Designing a minibinder against a DUF3737 family protein

The target is a DUF3737 family protein, or possibly one domain of it. The binding site lies near the C-terminal end of the sequence shown, where strands and their adjoining loops offer backbone hydrogen bonds, hydrophobic side chains and several acidic groups.

Target sequence: MNGKYSFQYVENVEIKNSRLDTKDAFWHSKNVTVSDSIVKGEYLGWYSENLKLIRCKIIGTQPLCYAEGLFLEDCEMIDCDLSFEYSNVNASIKGSITSVKNPNGGHIIADSIEEIILDENQHADSSCVIEVRNK

Starting minibinder, 68 residues: PRRFYDEDDDLVLEFYDDDDPDDIYVTITYNKDKKRIRLDGSDDYVIVQQNEKNEIEVIVDGETYILN

Predicted structure:
Amino acid sequence: MNGKYSFQYVENVEIKNSRLDTKDAFWHSKNVTVSDSIVKGEYLGWYSENLKLIRCKIIGTQPLCYAEGLFLEDCEMIDCDLSFEYSNVNASIKGSITSVKNPNGGHIIADSIEEIILDENQHADSSCVIEVRNK
Amino acid sequence: PRRFYDEDDDLVLEFYDDDDPDDIYVTITYNKDKKRIRLDGSDDYVIVQQNEKNEIEVIVDGETYILN
């Protein structure tokens, strides 16, 4: 399905082998798994709980902010600046991330990250480990 | 590593092969005013995290360096 569905407030949904091109996808979603898919659009996944992205290509600015229980496995992140802001995330990313900003916690692994921003707006208990493999 | 401030007042850490100081394998650049860390490297792991004092630590080759 390619189109205009942003899947806001959805719960317990699986999406596979799909192409999504919409802004604000999966806002406030709960327990959504997206696999083997292309997800294009700004502001992906804000306020999501337990969003899982498996072998997805993610395209767009400010993705995956304000998320809890966020999990990414073998994803690509293209044009994804200011990613993961205020999120608790465990991610393995193939290739480069344009930038990561103020993640709350978890572990982000990527082959490269062009910029990391950890400024005074971080939450006081922020504890994210950012690991760059430099492949 | 070499540790210095560049023309833009960014803190620079250059990690190089002991046998060849021109063979740089990781460069870490930190702008304290913008709180921006830039990573440029080829063949080694870099870990970026914060300690209990909210100081930014980078770990390269098992050694910890504070960005300040």
């Amino acid at each position: 399905m390619n189109g205009k569905y942003s899947f806001q407030y959805v719960e317990n949904v699986e999406i596979k082998n799909s192409r999504l091109d919409t802004k604000d996808a999966f806002w406030h979603s709960k327990n959504v798994t997206v696999s083997d898919s292309i997800v294009k659009g700004e502001y992906l996944g804000w306020y999501s709980e337990n969003l899982k992205l498996i072998r997805c290509k993610i395209i767009g600015t400010q993705p995956l902010c304000y998320a809890e229980g966020l999990f990414l496995e073998d994803c690509e992140m293209i044009d994804c600046d200011l990613s993961f802001e205020y999120s608790n995330v465990n991610a393995s990313i193939k290739g480069s991330i344009t930038s990561v900003k103020n993640p709350n916690g978890g572990h982000i692994i990527a082959d490269s990250i062009e910029e990391i921003i950890l400024d005074e707006n971080q939450h006081a208990d922020s504890s994210c480990v950012i690991e760059v493999r430099n492949k | 590593p070499r540790r210095f401030y560049d023309e833009d007042d960014d803190l620079v850490l250059e990690f190089y092969d002991d046998d060849d100081p021109d063979d740089i394998y990781v460069t870490i650049t930190y702008n304290k005013d913008k709180k921006r860390i830039r990573l440029d490297g080829s063949d080694d792991y870099v870990i970026v995290q914060q300690n209990e004092k909210n100081e930014i630590e980078v770990i390269v080759d098992g050694e910890t360096y504070i960005l300040n």

The starting binder meets the site mainly through its fourth strand, which pairs with the backbone of target I116, L118, I130 and V132. All structures and binding outcomes here come from computation, not measurement. Each candidate is built on the best design so far, the incumbent, and compared with it.

1. What does K35A do in the binder's fourth strand? Prediction: It comes out far behind. Binder K35 pairs with the backbone of target L118 and rests against D119, whereas the alanine candidate cannot be placed reliably on the target. Losing a positive charge near an acidic loop may contribute, though this does not establish that lysine is required.

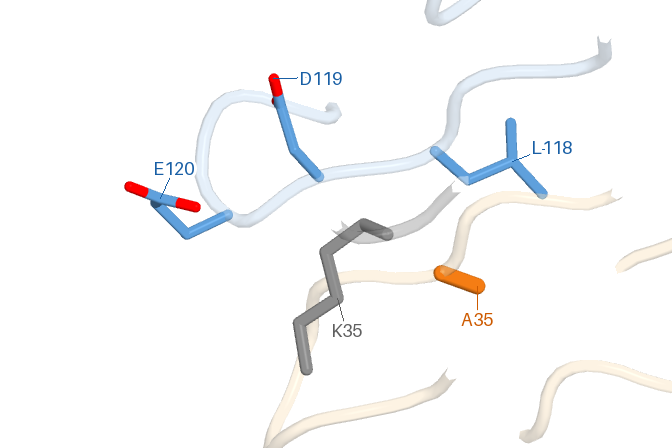
K35A beside target L118, D119 and E120, with the old side chain gray, the new one orange and target residues blue. The close-ups each come from a single predicted structure, whose polar contacts are dashed; only those that persist from model to model count as bonds in the text.

2. How does the fourth-strand combination K35E+I47M+V48I fare? Prediction: It is expected to weaken binding greatly. In the incumbent, K35 lies against target D119, I47 against E131 and V48 against I116. The candidate reverses a charge and reshapes two hydrophobic side chains, and no dependable complex emerges. The effects of the three replacements cannot be separated here.

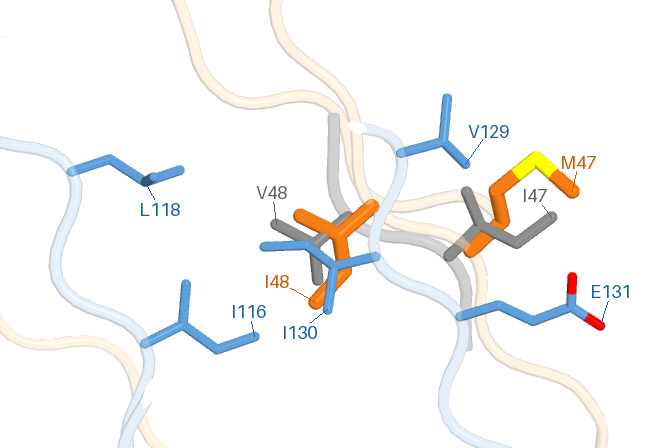
V48I and I47M laid onto the incumbent's pose, near target I116, L118 and V129 to E131.

3. What follows from R38I, in the same strand? Prediction: This replacement is predicted to be strongly deleterious. Binder R38 lies along target E115 and forms a salt bridge with it. Isoleucine has neither the charge nor the reach to do that, which plausibly explains why the binder's placement becomes uncertain.

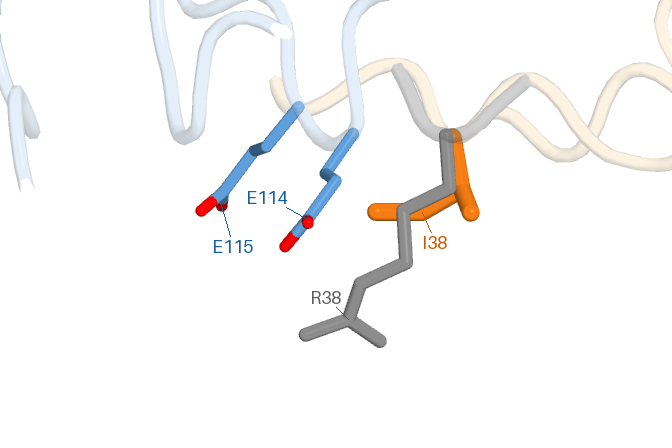
R38I with target E114 and E115.

4. How does K35L compare with the incumbent? Prediction: It also falls far behind. Leucine retains more hydrocarbon than alanine, yet the contacts of binder K35 with target L118 and D119 again give way to an unresolved arrangement. Nonpolar bulk appears to be no substitute for lysine in this design.

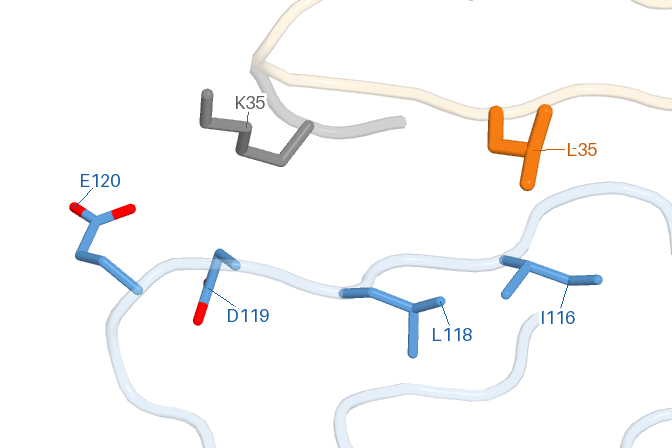
K35L superimposed on the incumbent's pose, with target I116, L118, D119 and E120.

5. What happens with D43Q, farther along the strand? Prediction: The candidate comes out behind. Binder residue 43 only grazes target N134, whether it is aspartate or the longer, uncharged glutamine. The contacts do not explain the decline.

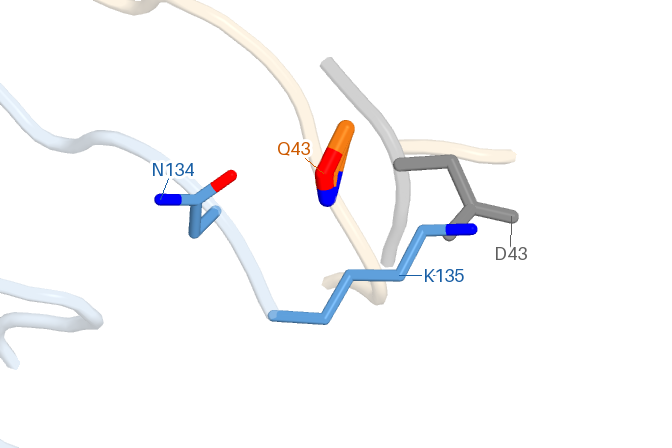
D43Q near target N134 and K135.

6. What is the effect of R36N? Prediction: It is predicted to weaken binding. Binder R36 forms a salt bridge with target E115, and asparagine stays in contact but offers only a neutral hydrogen bond. Nearby, binder R38 loses both its packing and its salt bridge with E115. Leaving that glutamate without either positive partner is a likely cost.

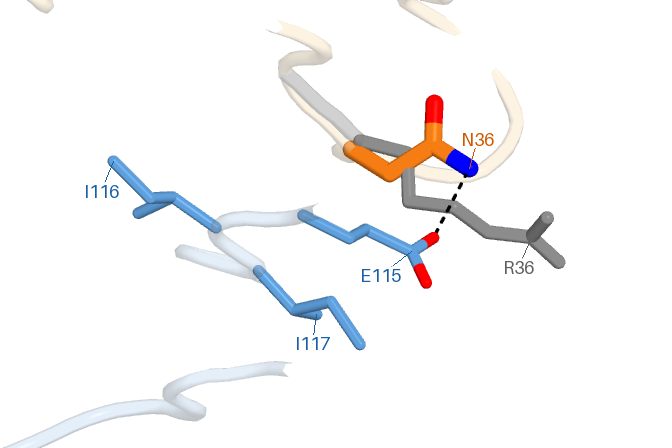
R36N alongside target E115, I116 and I117.

7. Where does D43T leave the design? Prediction: It finishes behind the incumbent. Binder T43 makes a backbone-to-backbone hydrogen bond with target N134, which aspartate scarcely reached. That gain leaves the setback unexplained, and shows that an added hydrogen bond need not improve a design.

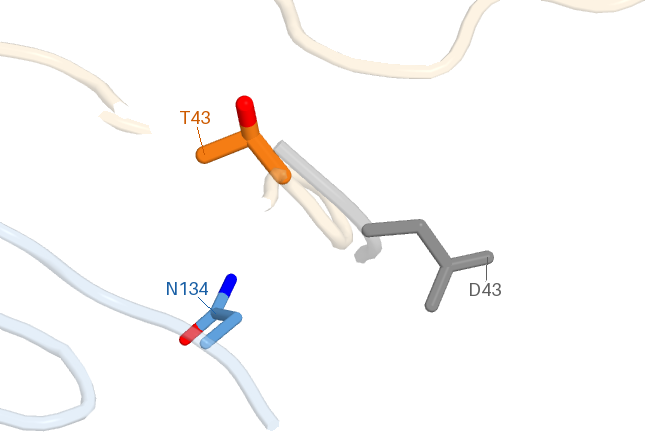
D43T next to target N134.

8. What does Y45S do in the fourth strand? Prediction: It comes out far ahead. Binder Y45 leans on target R133, while the small serine only brushes E131, V132 and R133. Meanwhile, binder D43 gains a backbone-to-backbone hydrogen bond with target N134. Removing the bulky ring may let the strands settle together more closely. Y45S is carried forward in the new incumbent.

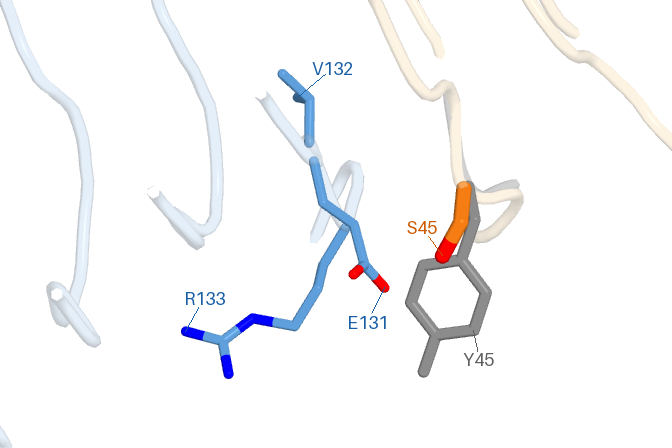
Y45S opposite target E131, V132 and R133.

9. How does D9G+R36Q+Q49R perform? Prediction: The combination is predicted to be highly deleterious. Binder D9, in the second strand, has no lasting target contact, R36 rests on target E115, and Q49 skims C128 and V129. The candidate has no trustworthy docked position. Removing the charge at 36 could contribute, as could a flexible glycine within a strand, but neither is isolated.

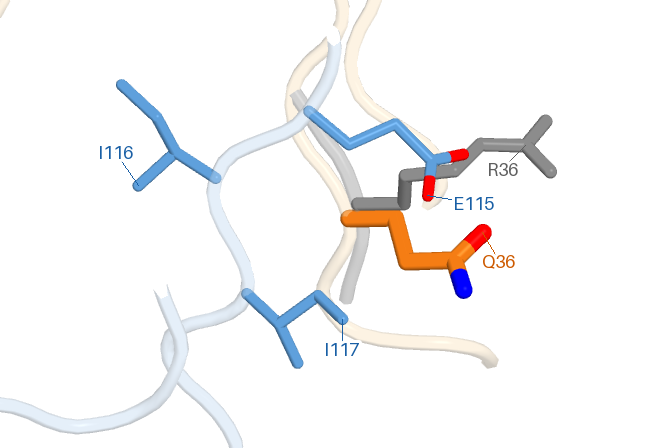
R36Q with target E115, I116 and I117.

10. What comes of R36N+R38Y+I56L? Prediction: Modelled binding is much weaker. Both binder arginines facing target E115 are removed, and I56, which contacts target L118 from the fifth strand, changes shape. No convincing complex results. Lost charge pairing fits the earlier single replacements at 36 and 38, although I56L may share responsibility.

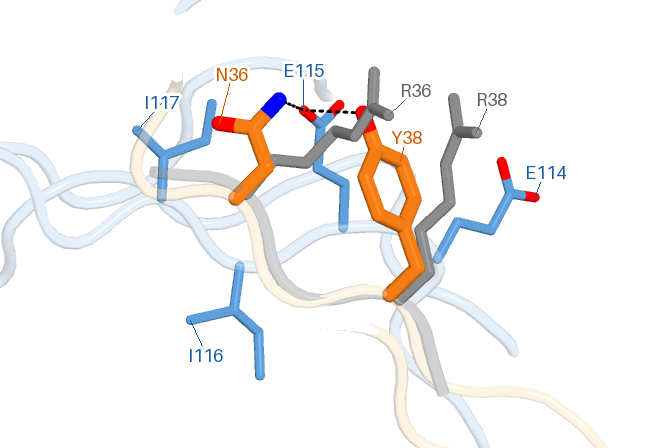
R36N and R38Y across from target E114 to I117.

11. What does K35E do on its own, with S45 now present? Prediction: It comes out behind. Glutamate preserves the backbone bond to target L118 and the contact with D119. Binder R36 gains a salt bridge with target E115 and touches I117, while R38 stops packing against E115. An acid beside the target's acidic loop may be unfavorable even with the backbone pairing intact.

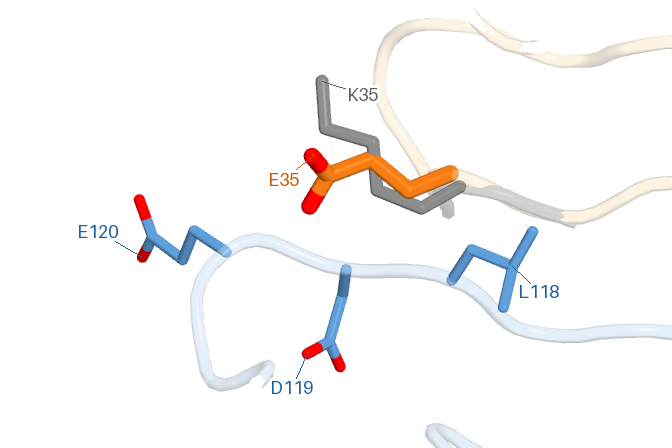
K35E beside target L118, D119 and E120.

12. How does the design respond to R38E? Prediction: Binding is predicted to weaken sharply. The salt bridge from binder R38 to target E115 becomes a close approach of two negative charges. Binder R36 picks up a salt bridge with E115, but D43 and D44 lose their hydrogen bonds to target N134. Local repulsion seems to disturb the pairing farther along the strand.

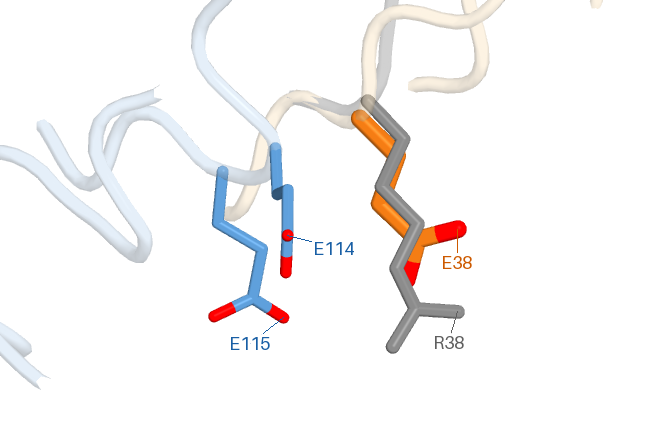
R38E facing target E114 and E115.

13. What changes with Q50R, toward the end of the fourth strand? Prediction: It is predicted to strengthen binding. Binder Q50 contacts target L118 and hydrogen-bonds to Q122. Arginine instead bonds to the backbone of target L118 and E120, lies against Q122 and adds a backbone hydrogen bond with S127. Binder K35 and I37 also close onto target L118, and N54 onto N121. Arginine's length and multiple hydrogen-bond donors probably suit this loop. Q50R joins Y45S in the incumbent.

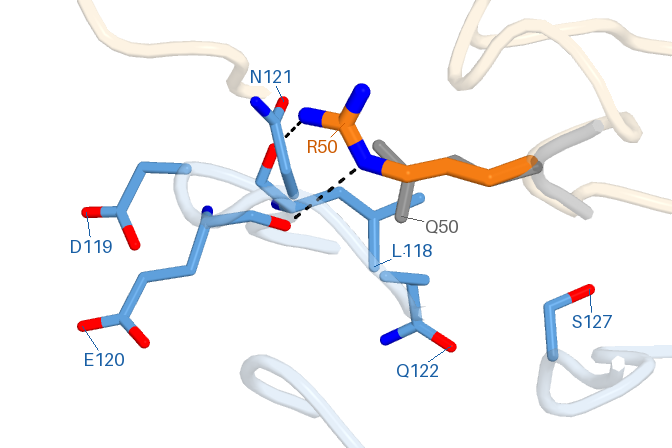
Q50R among target L118 to Q122 and S127.

14. What difference does I37V make? Prediction: The replacement is predicted to be deleterious. Valine keeps the binder's backbone bond with target I116 but loses isoleucine's packing against I116 and L118. Binder R36 gains contact with target I117, apparently too little compensation. Isoleucine's extra carbon seems to matter for reaching this hydrophobic patch.

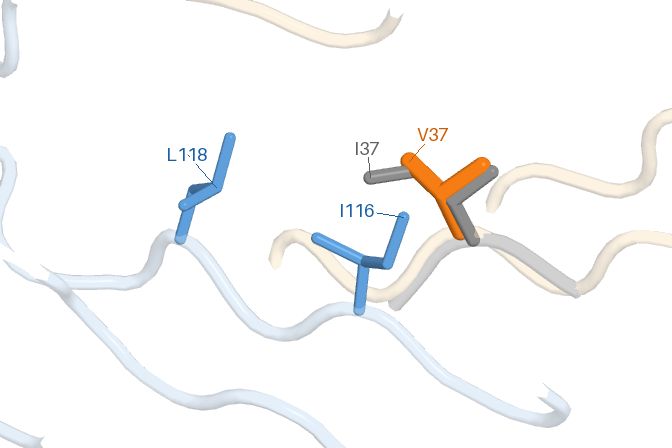
I37V with target I116 and L118.

15. How does K34D+R36D+I37L turn out? Prediction: It trails the incumbent by a wide margin. Binder K34, in a loop, lightly touches target I117 and D119, R36 meets E115, and I37 nestles against I116 and L118. The candidate's position on the target is unresolved. Two new acids facing an acidic surface suggest repulsion, though leucine's different branching could also contribute.

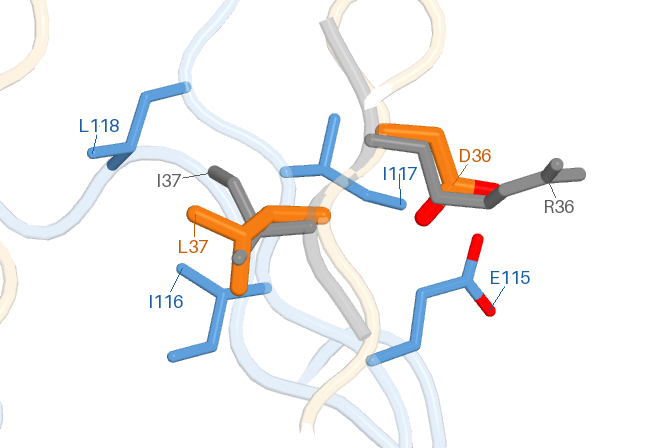
I37L and R36D near target E115 to L118.

16. What is the result of R36Y? Prediction: It is expected to weaken binding. Tyrosine still lies against target E115, but carries no positive charge. Binder K35 gains a salt bridge with target E120 and R50 a hydrogen bond to Q122, while K35 loses its packing with L118 and N54 with N121. Together with R36N, this suggests that a neutral contact suits E115 less well than arginine does.

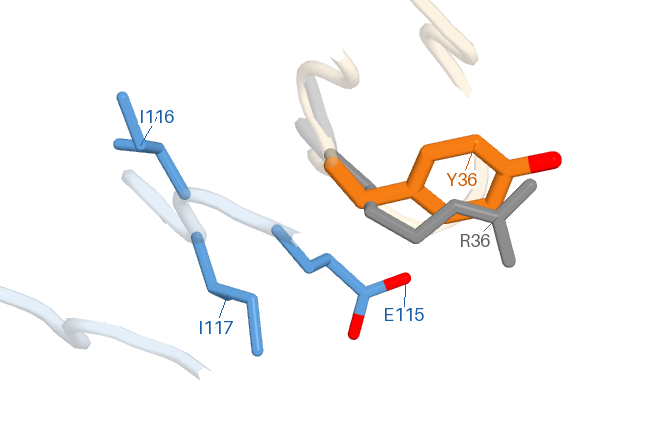
R36Y beside target E115, I116 and I117.

17. What does D44S do in the fourth strand? Prediction: It is predicted to be roughly neutral. Aspartate and serine both allow the backbone hydrogen bond to target N134, so that contact seems indifferent to the exchange. The incumbent keeps D44.

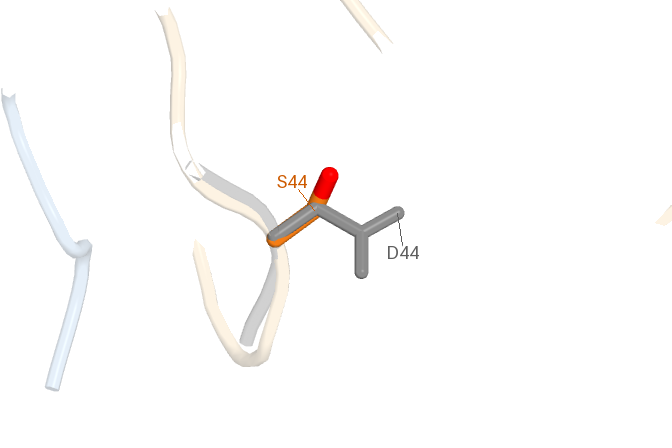
A close view of D44S, with no target residue near enough to be drawn.

18. How does K35G+D40F+G41V fare? Prediction: The trio is predicted to be beneficial. Binder G35 retains the backbone bond with target L118 but gives up lysine's packing against L118 and D119. Residue 40 makes no persistent target contact before or after. Where G41 hardly reached target N134, V41 makes a backbone hydrogen bond to it and covers V132, which binder L39 relinquishes. Binder D44 now pairs backbone to backbone with N134, R50 bonds to Q122, and N54 loses its packing with N121. Valine's contacts and strand-forming tendency offer a plausible explanation, but no replacement can be credited alone. All three are carried forward.

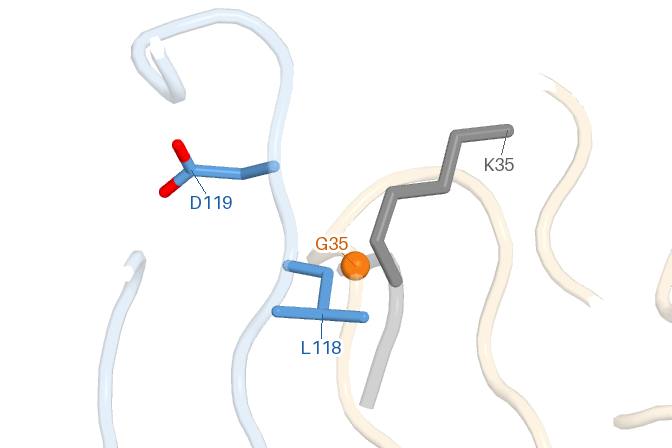
K35G next to target L118 and D119.

19. What happens with R38Q+L39F+I47R? Prediction: This candidate comes out behind. Binder F39 presses against target I116 and V132, which leucine only skimmed. R47 keeps the contact with target E131 and adds V129, which binder Q49 also reaches. Q38, however, loses the salt bridge to target E115. That loss may outweigh the added packing, though the combination leaves the cause open.

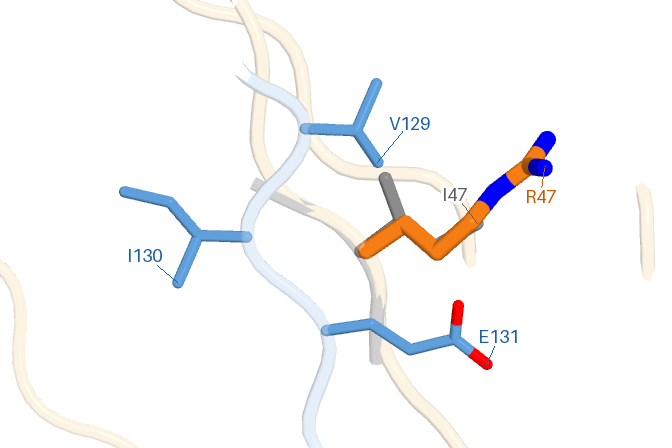
I47R with target V129, I130 and E131.

The best design overall is candidate 18, carrying K35G+D40F+G41V+Y45S+Q50R. It comes out far ahead of the starting binder in the prediction, and its interface is modelled with confidence.

Final sequence: PRRFYDEDDDLVLEFYDDDDPDDIYVTITYNKDKGRIRLFVSDDSVIVQRNEKNEIEVIVDGETYILN

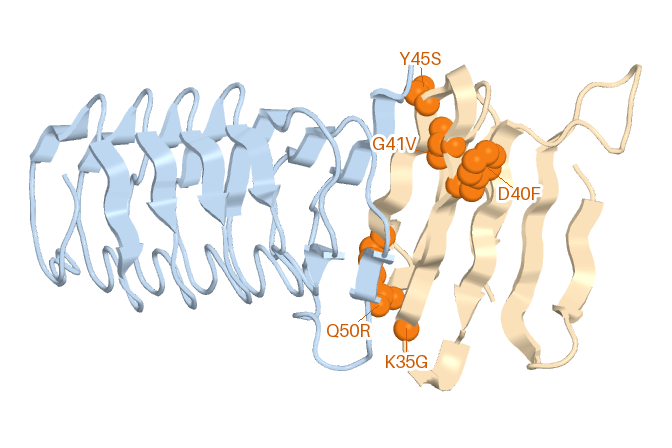
The whole final complex, with the target pale blue, the binder pale orange and side chains that differ from the start shown as orange spheres.

What does this target want from a binder? The predictions favor extended backbone pairing: binder G35 with target L118, I37 with I116, D43 and D44 with N134, V46 with V132, and V48 with I130. Branched hydrophobic side chains support it, with binder I37, V48 and I56 covering the target's I116 and L118 patch, and V41 covering V132.

They also favor arginines at binder positions 36 and 38 to pair with target E115, another at 50 to hydrogen-bond around L118 and Q122, and a small serine over tyrosine at 45. Binder position 44 accepts aspartate or serine, while G35, F40 and V41 are supported only as a set.

On the binder, the predictions argue against neutral or acidic residues at 36 and 38, shortening I37 to valine, glutamine or threonine at 43, and alanine, leucine or glutamate at 35. Added contacts alone are a poor guide, since several candidates gain them and still fall behind.